# Reshaping a nanobody against a DUF4398 helical surface

A tyrosine, able both to pack with its ring and to hydrogen-bond with its hydroxyl, marks a helical patch on a DUF4398 domain-containing protein from Bacteroidota. That protein is the target, and the binder is a nanobody.

Target sequence: MRPTILTLLFFSVTFVVKAQSSNCNMSVTYSEMAFETYKKAYKTSDQDEMTVLLKKAVEESEQASAYALICNCQIAKNYALNAVTFGKKATKESDISEAKKLSKQAMNMSLDVMTATPNCKQ

Starting nanobody: QVQLQESGGGLVQPGGSLRLSCAASGSISGIILMGWYRQVPGKERELVATITRSGRTDFADSARGRFTISRGNAKNTVYLQMNNLKPEDTAVYYCWSIILRYDLYATWGQGTQVTVSS

Predicted complex (target, then binder):
């Protein structure tokens, strides 16, 4: 028997790749990016730097929510929208200590997107 | 609301190129993502390319390396440049956008036919 039958197994690998939605992967990717950007905003003591980082992180969370919508993952969409809400509030906050607390909440929502997204697919 | 109007579809030979345009109008300040889907007859719509408000782009694997997406300065126009077209690129191409107000919603154009045939 020749190992030519193993050639059919390569099609199985291709099928597994097709079963994973690229849109749900993009939601995870943008939430990972947002998490890191919110973390930088949480760590800085420079309020001007924090504002720049928070605006960037909010845009990344918005993208995560859009891709979660595209992949029909309602739970991840809601977590990503919560991250947007906390990030926008942090951007408007004049008290740096309160802005950091809001940035930490946005970090936590970004992690929740990453945790929830695999469970939206069958 | 946001209205999307596509143009630029047509018939092209394999290896050819087409440029699709999408003009957005209306309450466009809420748009957070724009892009293109395509639908092959008998199949689900699939995402082709996206562009963010800041100009970040992403592509489906089937489009990466052959297609580019860009944003025009006037009237919130988005372009899809399609190069090295293949028969499997034959589809109806839809412009769409994601708008954030209180929640997210999507808006679709009417679609433009792209046919790649020898």
């Amino acid at each position: 028997m020749r190992p030519t039958i193993l050639t059919l197994l390569f099609f199985s690998v291709t099928f597994v790749v097709k079963a994973q939605s690229s849109n749900c992967n993009m939601s995870v990717t943008y939430s990972e990016m947002a998490f890191e950007t919110y973390k930088k905003a949480y760590k800085t003591s420079d309020q001007d730097e924090m504002t720049v980082l928070l605006k960037k992180a909010v845009e990344e969370s918005e993208q995560a929510s859009a891709y979660a919508l595209i992949c029909n993952c309602q739970i991840a969409k809601n977590y990503a929208l919560n991250a947007v809400t906390f990030g926008k509030k942090a951007t408007k906050e004049s008290d740096i200590s309160e802005a950091k607390k809001l940035s930490k909440q946005a970090m936590n929502m970004s992690l929740d997107v990453m945790t929830a997204t695999p469970n939206c697919k069958q | 609301q946001v209205q999307l109007q596509e143009s630029g579809g047509g018939l092209v030979q394999p290896g050819g190129s087409l440029r699709l345009s999408c003009a957005a109008s209306g309450s466009i300040s809420g748009i957070i993502l724009m892009g293109w889907y395509r639908q092959v007859p008998g199949k689900e719509r699939e995402l082709v390319a996206t562009i963010t408000r800041s100009g970040r782009t992403d592509f489906a694997d089937s489009a990466r390396g052959r297609f580019t997406i860009s944003r025009g300065n006037a009237k919130n126009t988005v372009y899809l440049q399609m190069n090295n077209l293949k028969p499997e690129d034959t589809a109806v191409y839809y412009c769409w956008s994601i708008i954030l107000r209180y929640d997210l919603y999507a808006t679709w154009g009417q679609g433009t036919q792209v046919t790649v045939s020898s």

Every structure here is modelled, and computation alone decides whether a swap strengthens binding, weakens it or leaves it alone. Numbering is sequential along each chain, without an antibody scheme. All swaps are in the binder, and each trial is compared with the parent sequence, the best design so far.

## Trial 1: I32R/R56L

What happens with arginine in CDR1 and leucine in CDR2?

Prediction: The variant is expected to be a much weaker binder. In the parent sequence, I32 packs against target E62 and hydrogen-bonds to Q63 through its backbone, while R56 lies against target Y30 and M33. The variant has no reliable pose, and either swap could be responsible.

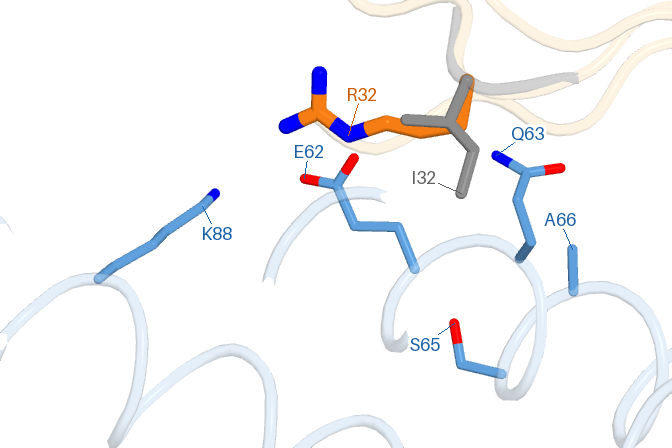
I32R, overlaid on the earlier pose near target E62, Q63 and A66, with the old side chain gray, the new one orange and target residues blue. These views use one predicted model apiece and draw its polar contacts as dashes; some don't hold up in repeat predictions, and the text doesn't count them.

## Trial 2: D58V

How does valine compare with this CDR2 aspartate?

Prediction: A weaker binder is expected. D58 touches target M26 and Y30 and hydrogen-bonds to the latter. Valine yields no dependable pose; it cannot make that bond and may be too short to compensate by packing.

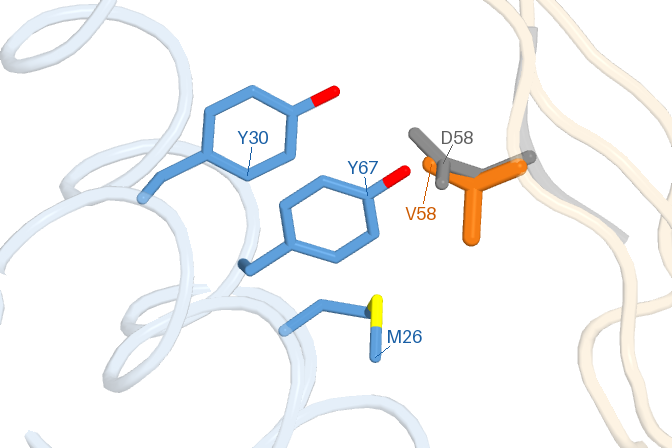
D58V beside target M26, Y30 and Y67.

## Trial 3: L33Y/R53Y

What follows from a tyrosine in both CDR1 and CDR2?

Prediction: This pair is expected to make a far weaker binder. L33 rests on target A66 and Y67, and R53 forms a salt bridge with target E62. Crowding at 33 or lost charge at 53 could explain it, but the variant's placement is uncertain.

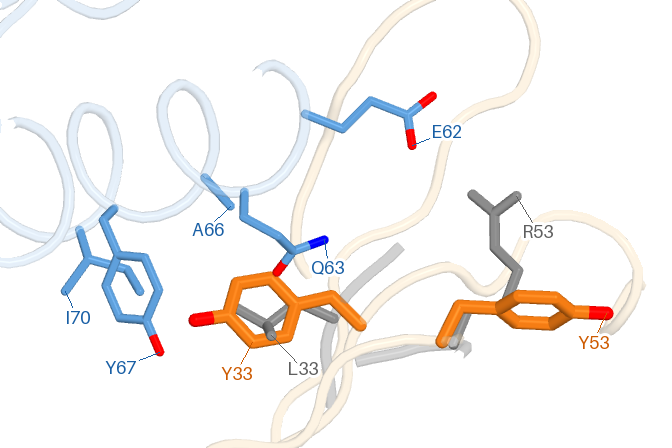
L33Y/R53Y overlaid on the earlier pose near target E62, A66 and Y67.

## Trial 4: T50V

What if a CDR2 hydroxyl becomes a methyl?

Prediction: T50V is expected to be a weaker binder. T50 both packs against and hydrogen-bonds to target Y67. No convincing pose emerges, but valine's similar shape suggests that the hydroxyl matters in this parent sequence.

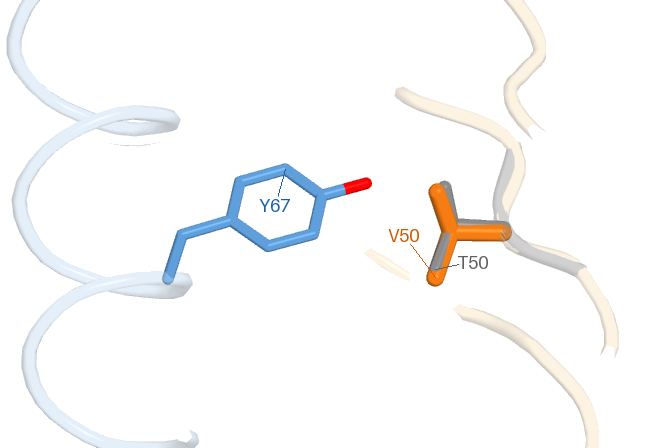
T50V overlaid on the earlier pose beside target Y67.

## Trial 5: T52D/S54R

How do two opposite charges in CDR2 fare?

Prediction: Together they are expected to give a stronger binder. D52 keeps threonine's packing against target Q63 and hydrogen-bonds to Y30, while binder D58 loses its bond to that tyrosine. Where S54 only grazes target E59, the longer, positive R54 forms a salt bridge. Either swap may contribute, and both enter the parent sequence.

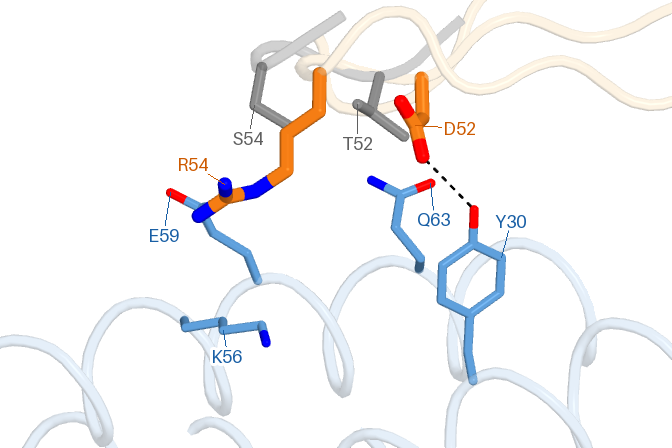
T52D/S54R with target Y30, E59 and Q63.

## Trial 6: L33R

What does arginine do in place of this CDR1 leucine?

Prediction: The expected result is a much weaker binder, with no settled pose. Leucine covers target A66 and Y67, a largely nonpolar spot that probably accommodates a long, charged side chain poorly.

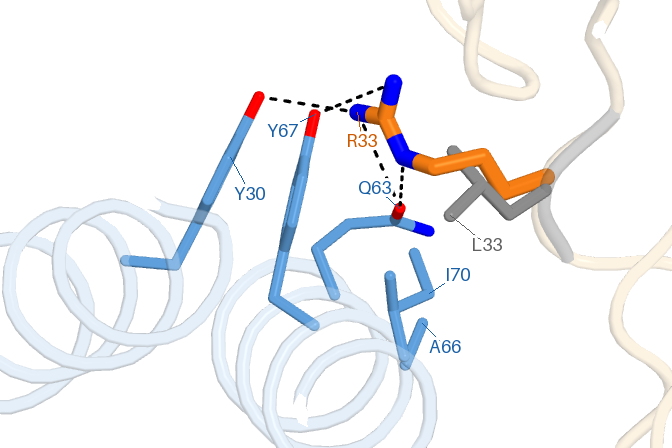
L33R near target A66, Y67 and I70.

## Trial 7: D52Y

How does tyrosine compare with aspartate in CDR2?

Prediction: D52Y is expected to be a far weaker binder. D52 bonds to target Y30 and packs against Q63. The variant cannot be placed reliably, perhaps because a ring is too large for that space.

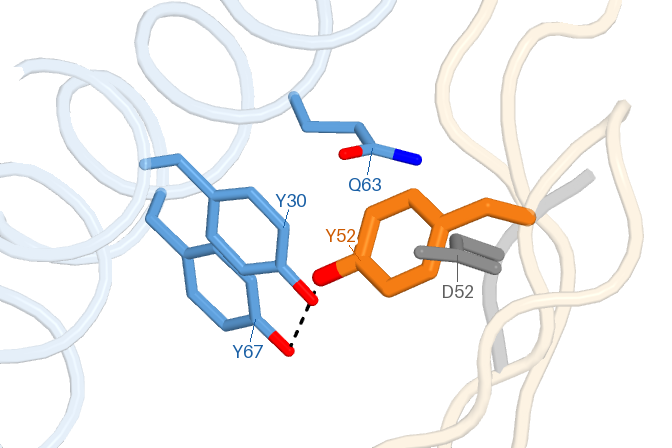
D52Y among target Y30, Q63 and Y67.

## Trial 8: L33N/D52R

What about asparagine in CDR1 with arginine in CDR2?

Prediction: A weaker binder is expected, without a trustworthy pose. Asparagine puts a polar group where leucine meets target A66 and Y67, and arginine replaces the short acid bonded to target Y30. Their effects cannot be separated.

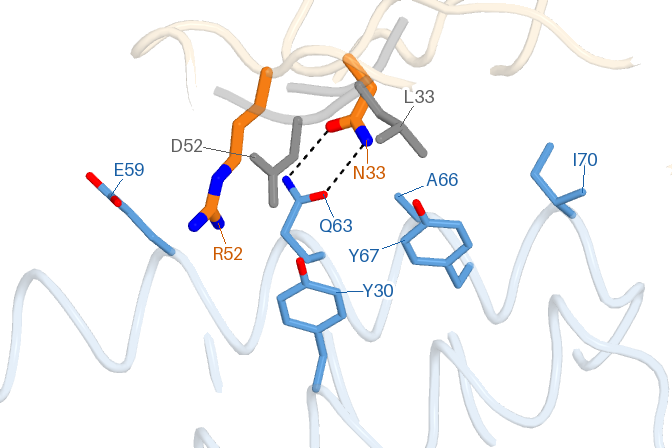
L33N/D52R near target Y30, Q63, A66 and Y67.

## Trial 9: D52L

What happens when leucine replaces the same aspartate?

Prediction: This is expected to be a much weaker binder, and its pose is unresolved. Leucine branches like aspartate but cannot hydrogen-bond to target Y30. Taken with the tyrosine and arginine variants, this suggests that position 52 suits a small polar group.

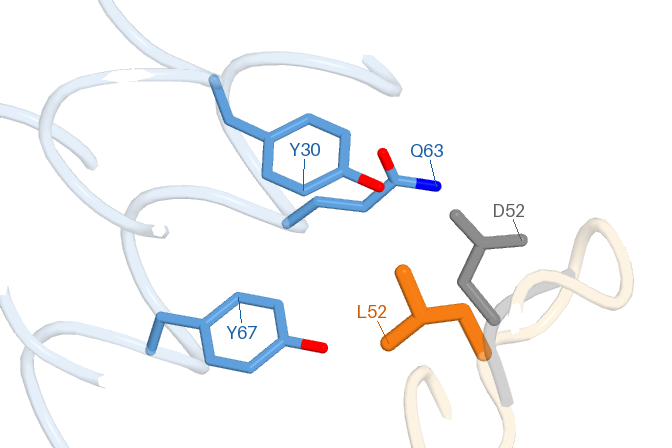
D52L among target Y30, Q63 and Y67.

## Trial 10: R56V

What comes of trading a CDR2 arginine for valine?

Prediction: R56V is expected to be a stronger binder. Arginine's packing against target Y30 and M33 gives way to glancing contact with M26, Y30 and Y67. Binder D52 takes over from T50 in bonding to and packing against Y67, R53 bonds to the target backbone at E59, and D58 leaves target M26. The smaller residue may let the loop settle differently. V56 is kept.

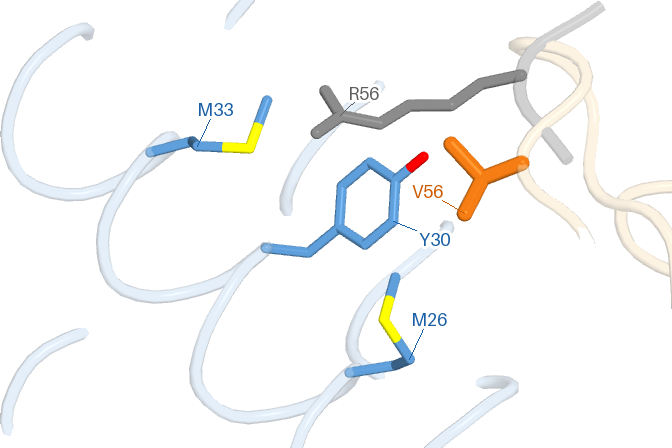
R56V near target M26, Y30 and M33.

## Trial 11: I32S/W96I

How do smaller side chains in CDR1 and CDR3 fare?

Prediction: The variant is expected to be a roughly equal binder. S32 retains the backbone bond to target Q63 but loses packing on A66, and I96 only brushes target I70, which tryptophan packs against. Binder Y37 now meets I70 and T50 bonds to target N23, possibly offsetting the losses. The parent sequence stays.

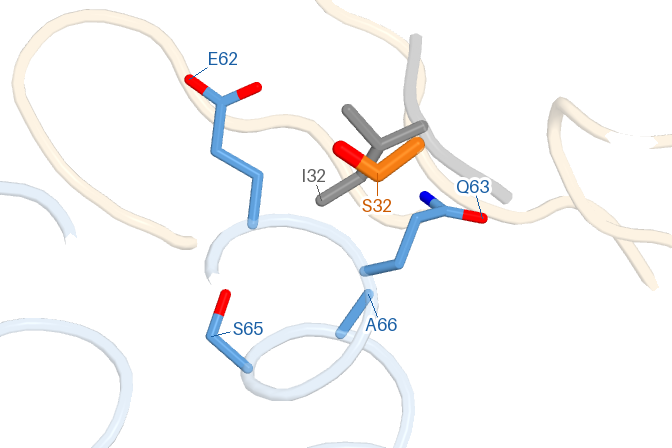
I32S beside target E62, Q63 and A66.

## Trial 12: D58L

What does leucine do at position 58 of CDR2?

Prediction: A stronger binder is expected. D58, by now hydrogen-bonded to target S22, yields to a side chain that packs against S22, N23, M26 and Y67. Leucine may reach surface that valine cannot, although the two are tested in different parent sequences. L58 carries forward.

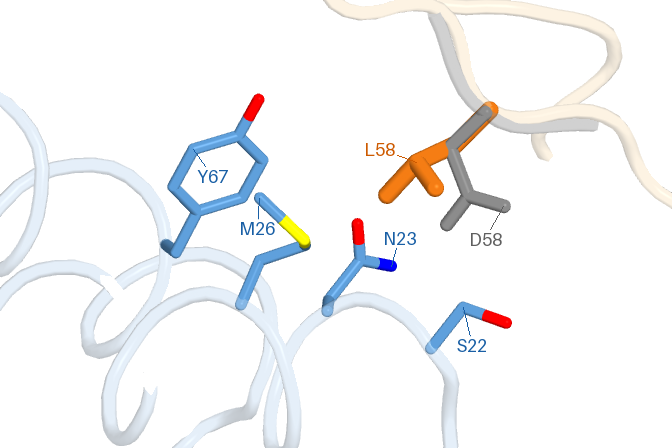
D58L with target S22, N23, M26 and Y67.

## Trial 13: A106E

What if a CDR3 alanine becomes glutamate?

Prediction: A106E is expected to be a stronger binder and becomes the parent sequence. Alanine has no lasting target contact, and glutamate only skims target L69, so the contacts do not explain the gain.

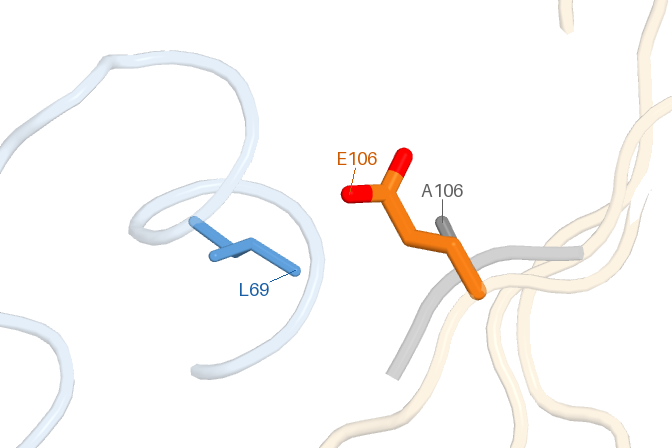
A106E beside target L69.

## Trial 14: L33I/M34T

How do two neighboring CDR1 swaps fare?

Prediction: The pair is expected to be a stronger binder. I33 keeps leucine's contacts with target A66 and Y67 and adds I70; position 34 has no steady contact before or after. Binder I32 gains packing against target E62 and Q63, and I98 against I70, while I32 and R53 lose backbone bonds to Q63. Closer nonpolar packing is a plausible cause, but neither swap is tested alone. Both are retained.

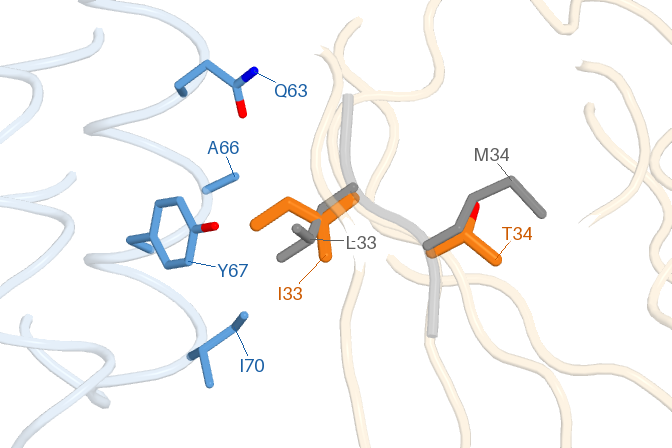
L33I/M34T near target A66, Y67 and I70.

## Trial 15: I98Y/L100Q

What follows when two CDR3 residues gain polar groups?

Prediction: A much weaker binder is expected. Y98 bonds to and packs against target S65 and retains A66 and L69, but loses isoleucine's contact with I70. Q100 touches target E62 as leucine does. Binder R54 loses its salt bridge to target E59, and packing of I32 on target A66 and D52 on target Y30 disappears, suggesting a disturbance across the loops.

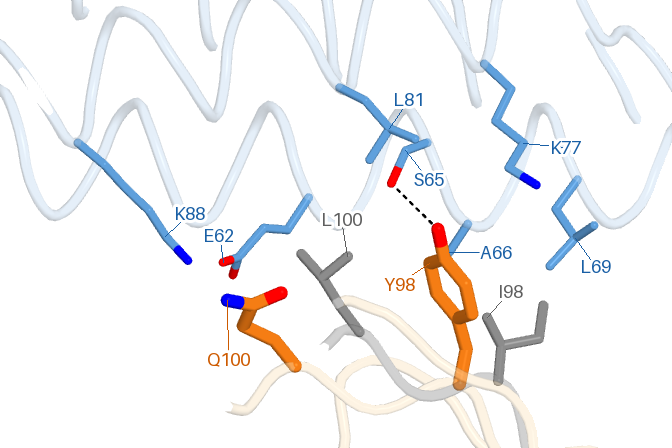
I98Y/L100Q with target E62, S65, A66 and L69.

## Trial 16: L104H

How does histidine compare with this CDR3 leucine?

Prediction: L104H is expected to be a weaker binder. Both residues pack against target S65, L69, K77 and L81. Histidine adds a hydrogen bond to S65, while binder E106 loses contact with L69. The new bond probably cannot repay placing a polar ring against the target's leucines.

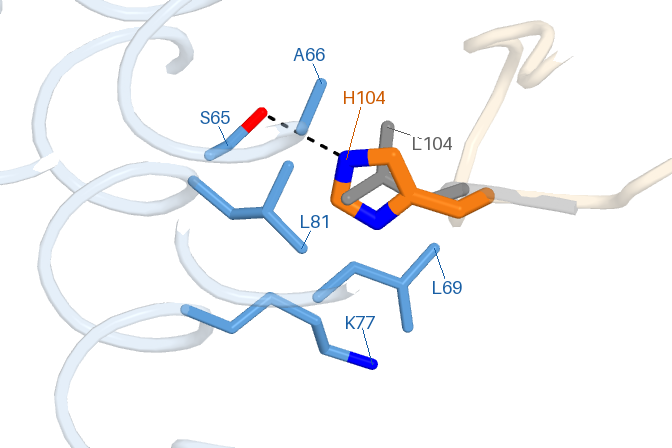
L104H among target S65, L69, K77 and L81.

## What this target wants

The best design comes from trial 14 and carries L33I/M34T/T52D/S54R/R56V/D58L/A106E. It is expected to be a much stronger binder than the starting nanobody, and its interface is modelled with confidence.

Final sequence: QVQLQESGGGLVQPGGSLRLSCAASGSISGIIITGWYRQVPGKERELVATIDRRGVTLFADSARGRFTISRGNAKNTVYLQMNNLKPEDTAVYYCWSIILRYDLYETWGQGTQVTVSS

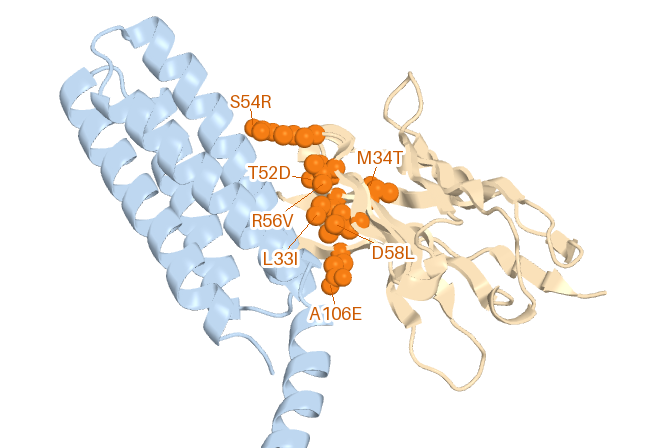
The final complex, with the target pale blue, the binder pale orange and side chains that differ from the start as orange spheres.

The predictions favor nonpolar cover for target A66, Y67, L69, I70 and L81, supplied by binder I33, I98 and L104. Binder I32 and W96 add packing, though shrinking them together makes little predicted difference.

In CDR2, they favor aspartate at 52, bonded to target Y30 and Y67, with arginines at 53 and 54 facing the target's acidic E62, E59 and E60. Valine is preferred to arginine at 56, and leucine at 58 covers target S22, N23 and M26. Glutamate at 106 in CDR3 is favored for unclear reasons.

The predictions argue against arginine at 33, tyrosine or leucine at 52, histidine at 104 and the I98Y/L100Q pair, as well as valine at 50 or 58 in the starting sequence. On this surface, an extra hydrogen bond appears to be a poor trade for well-fitted nonpolar packing.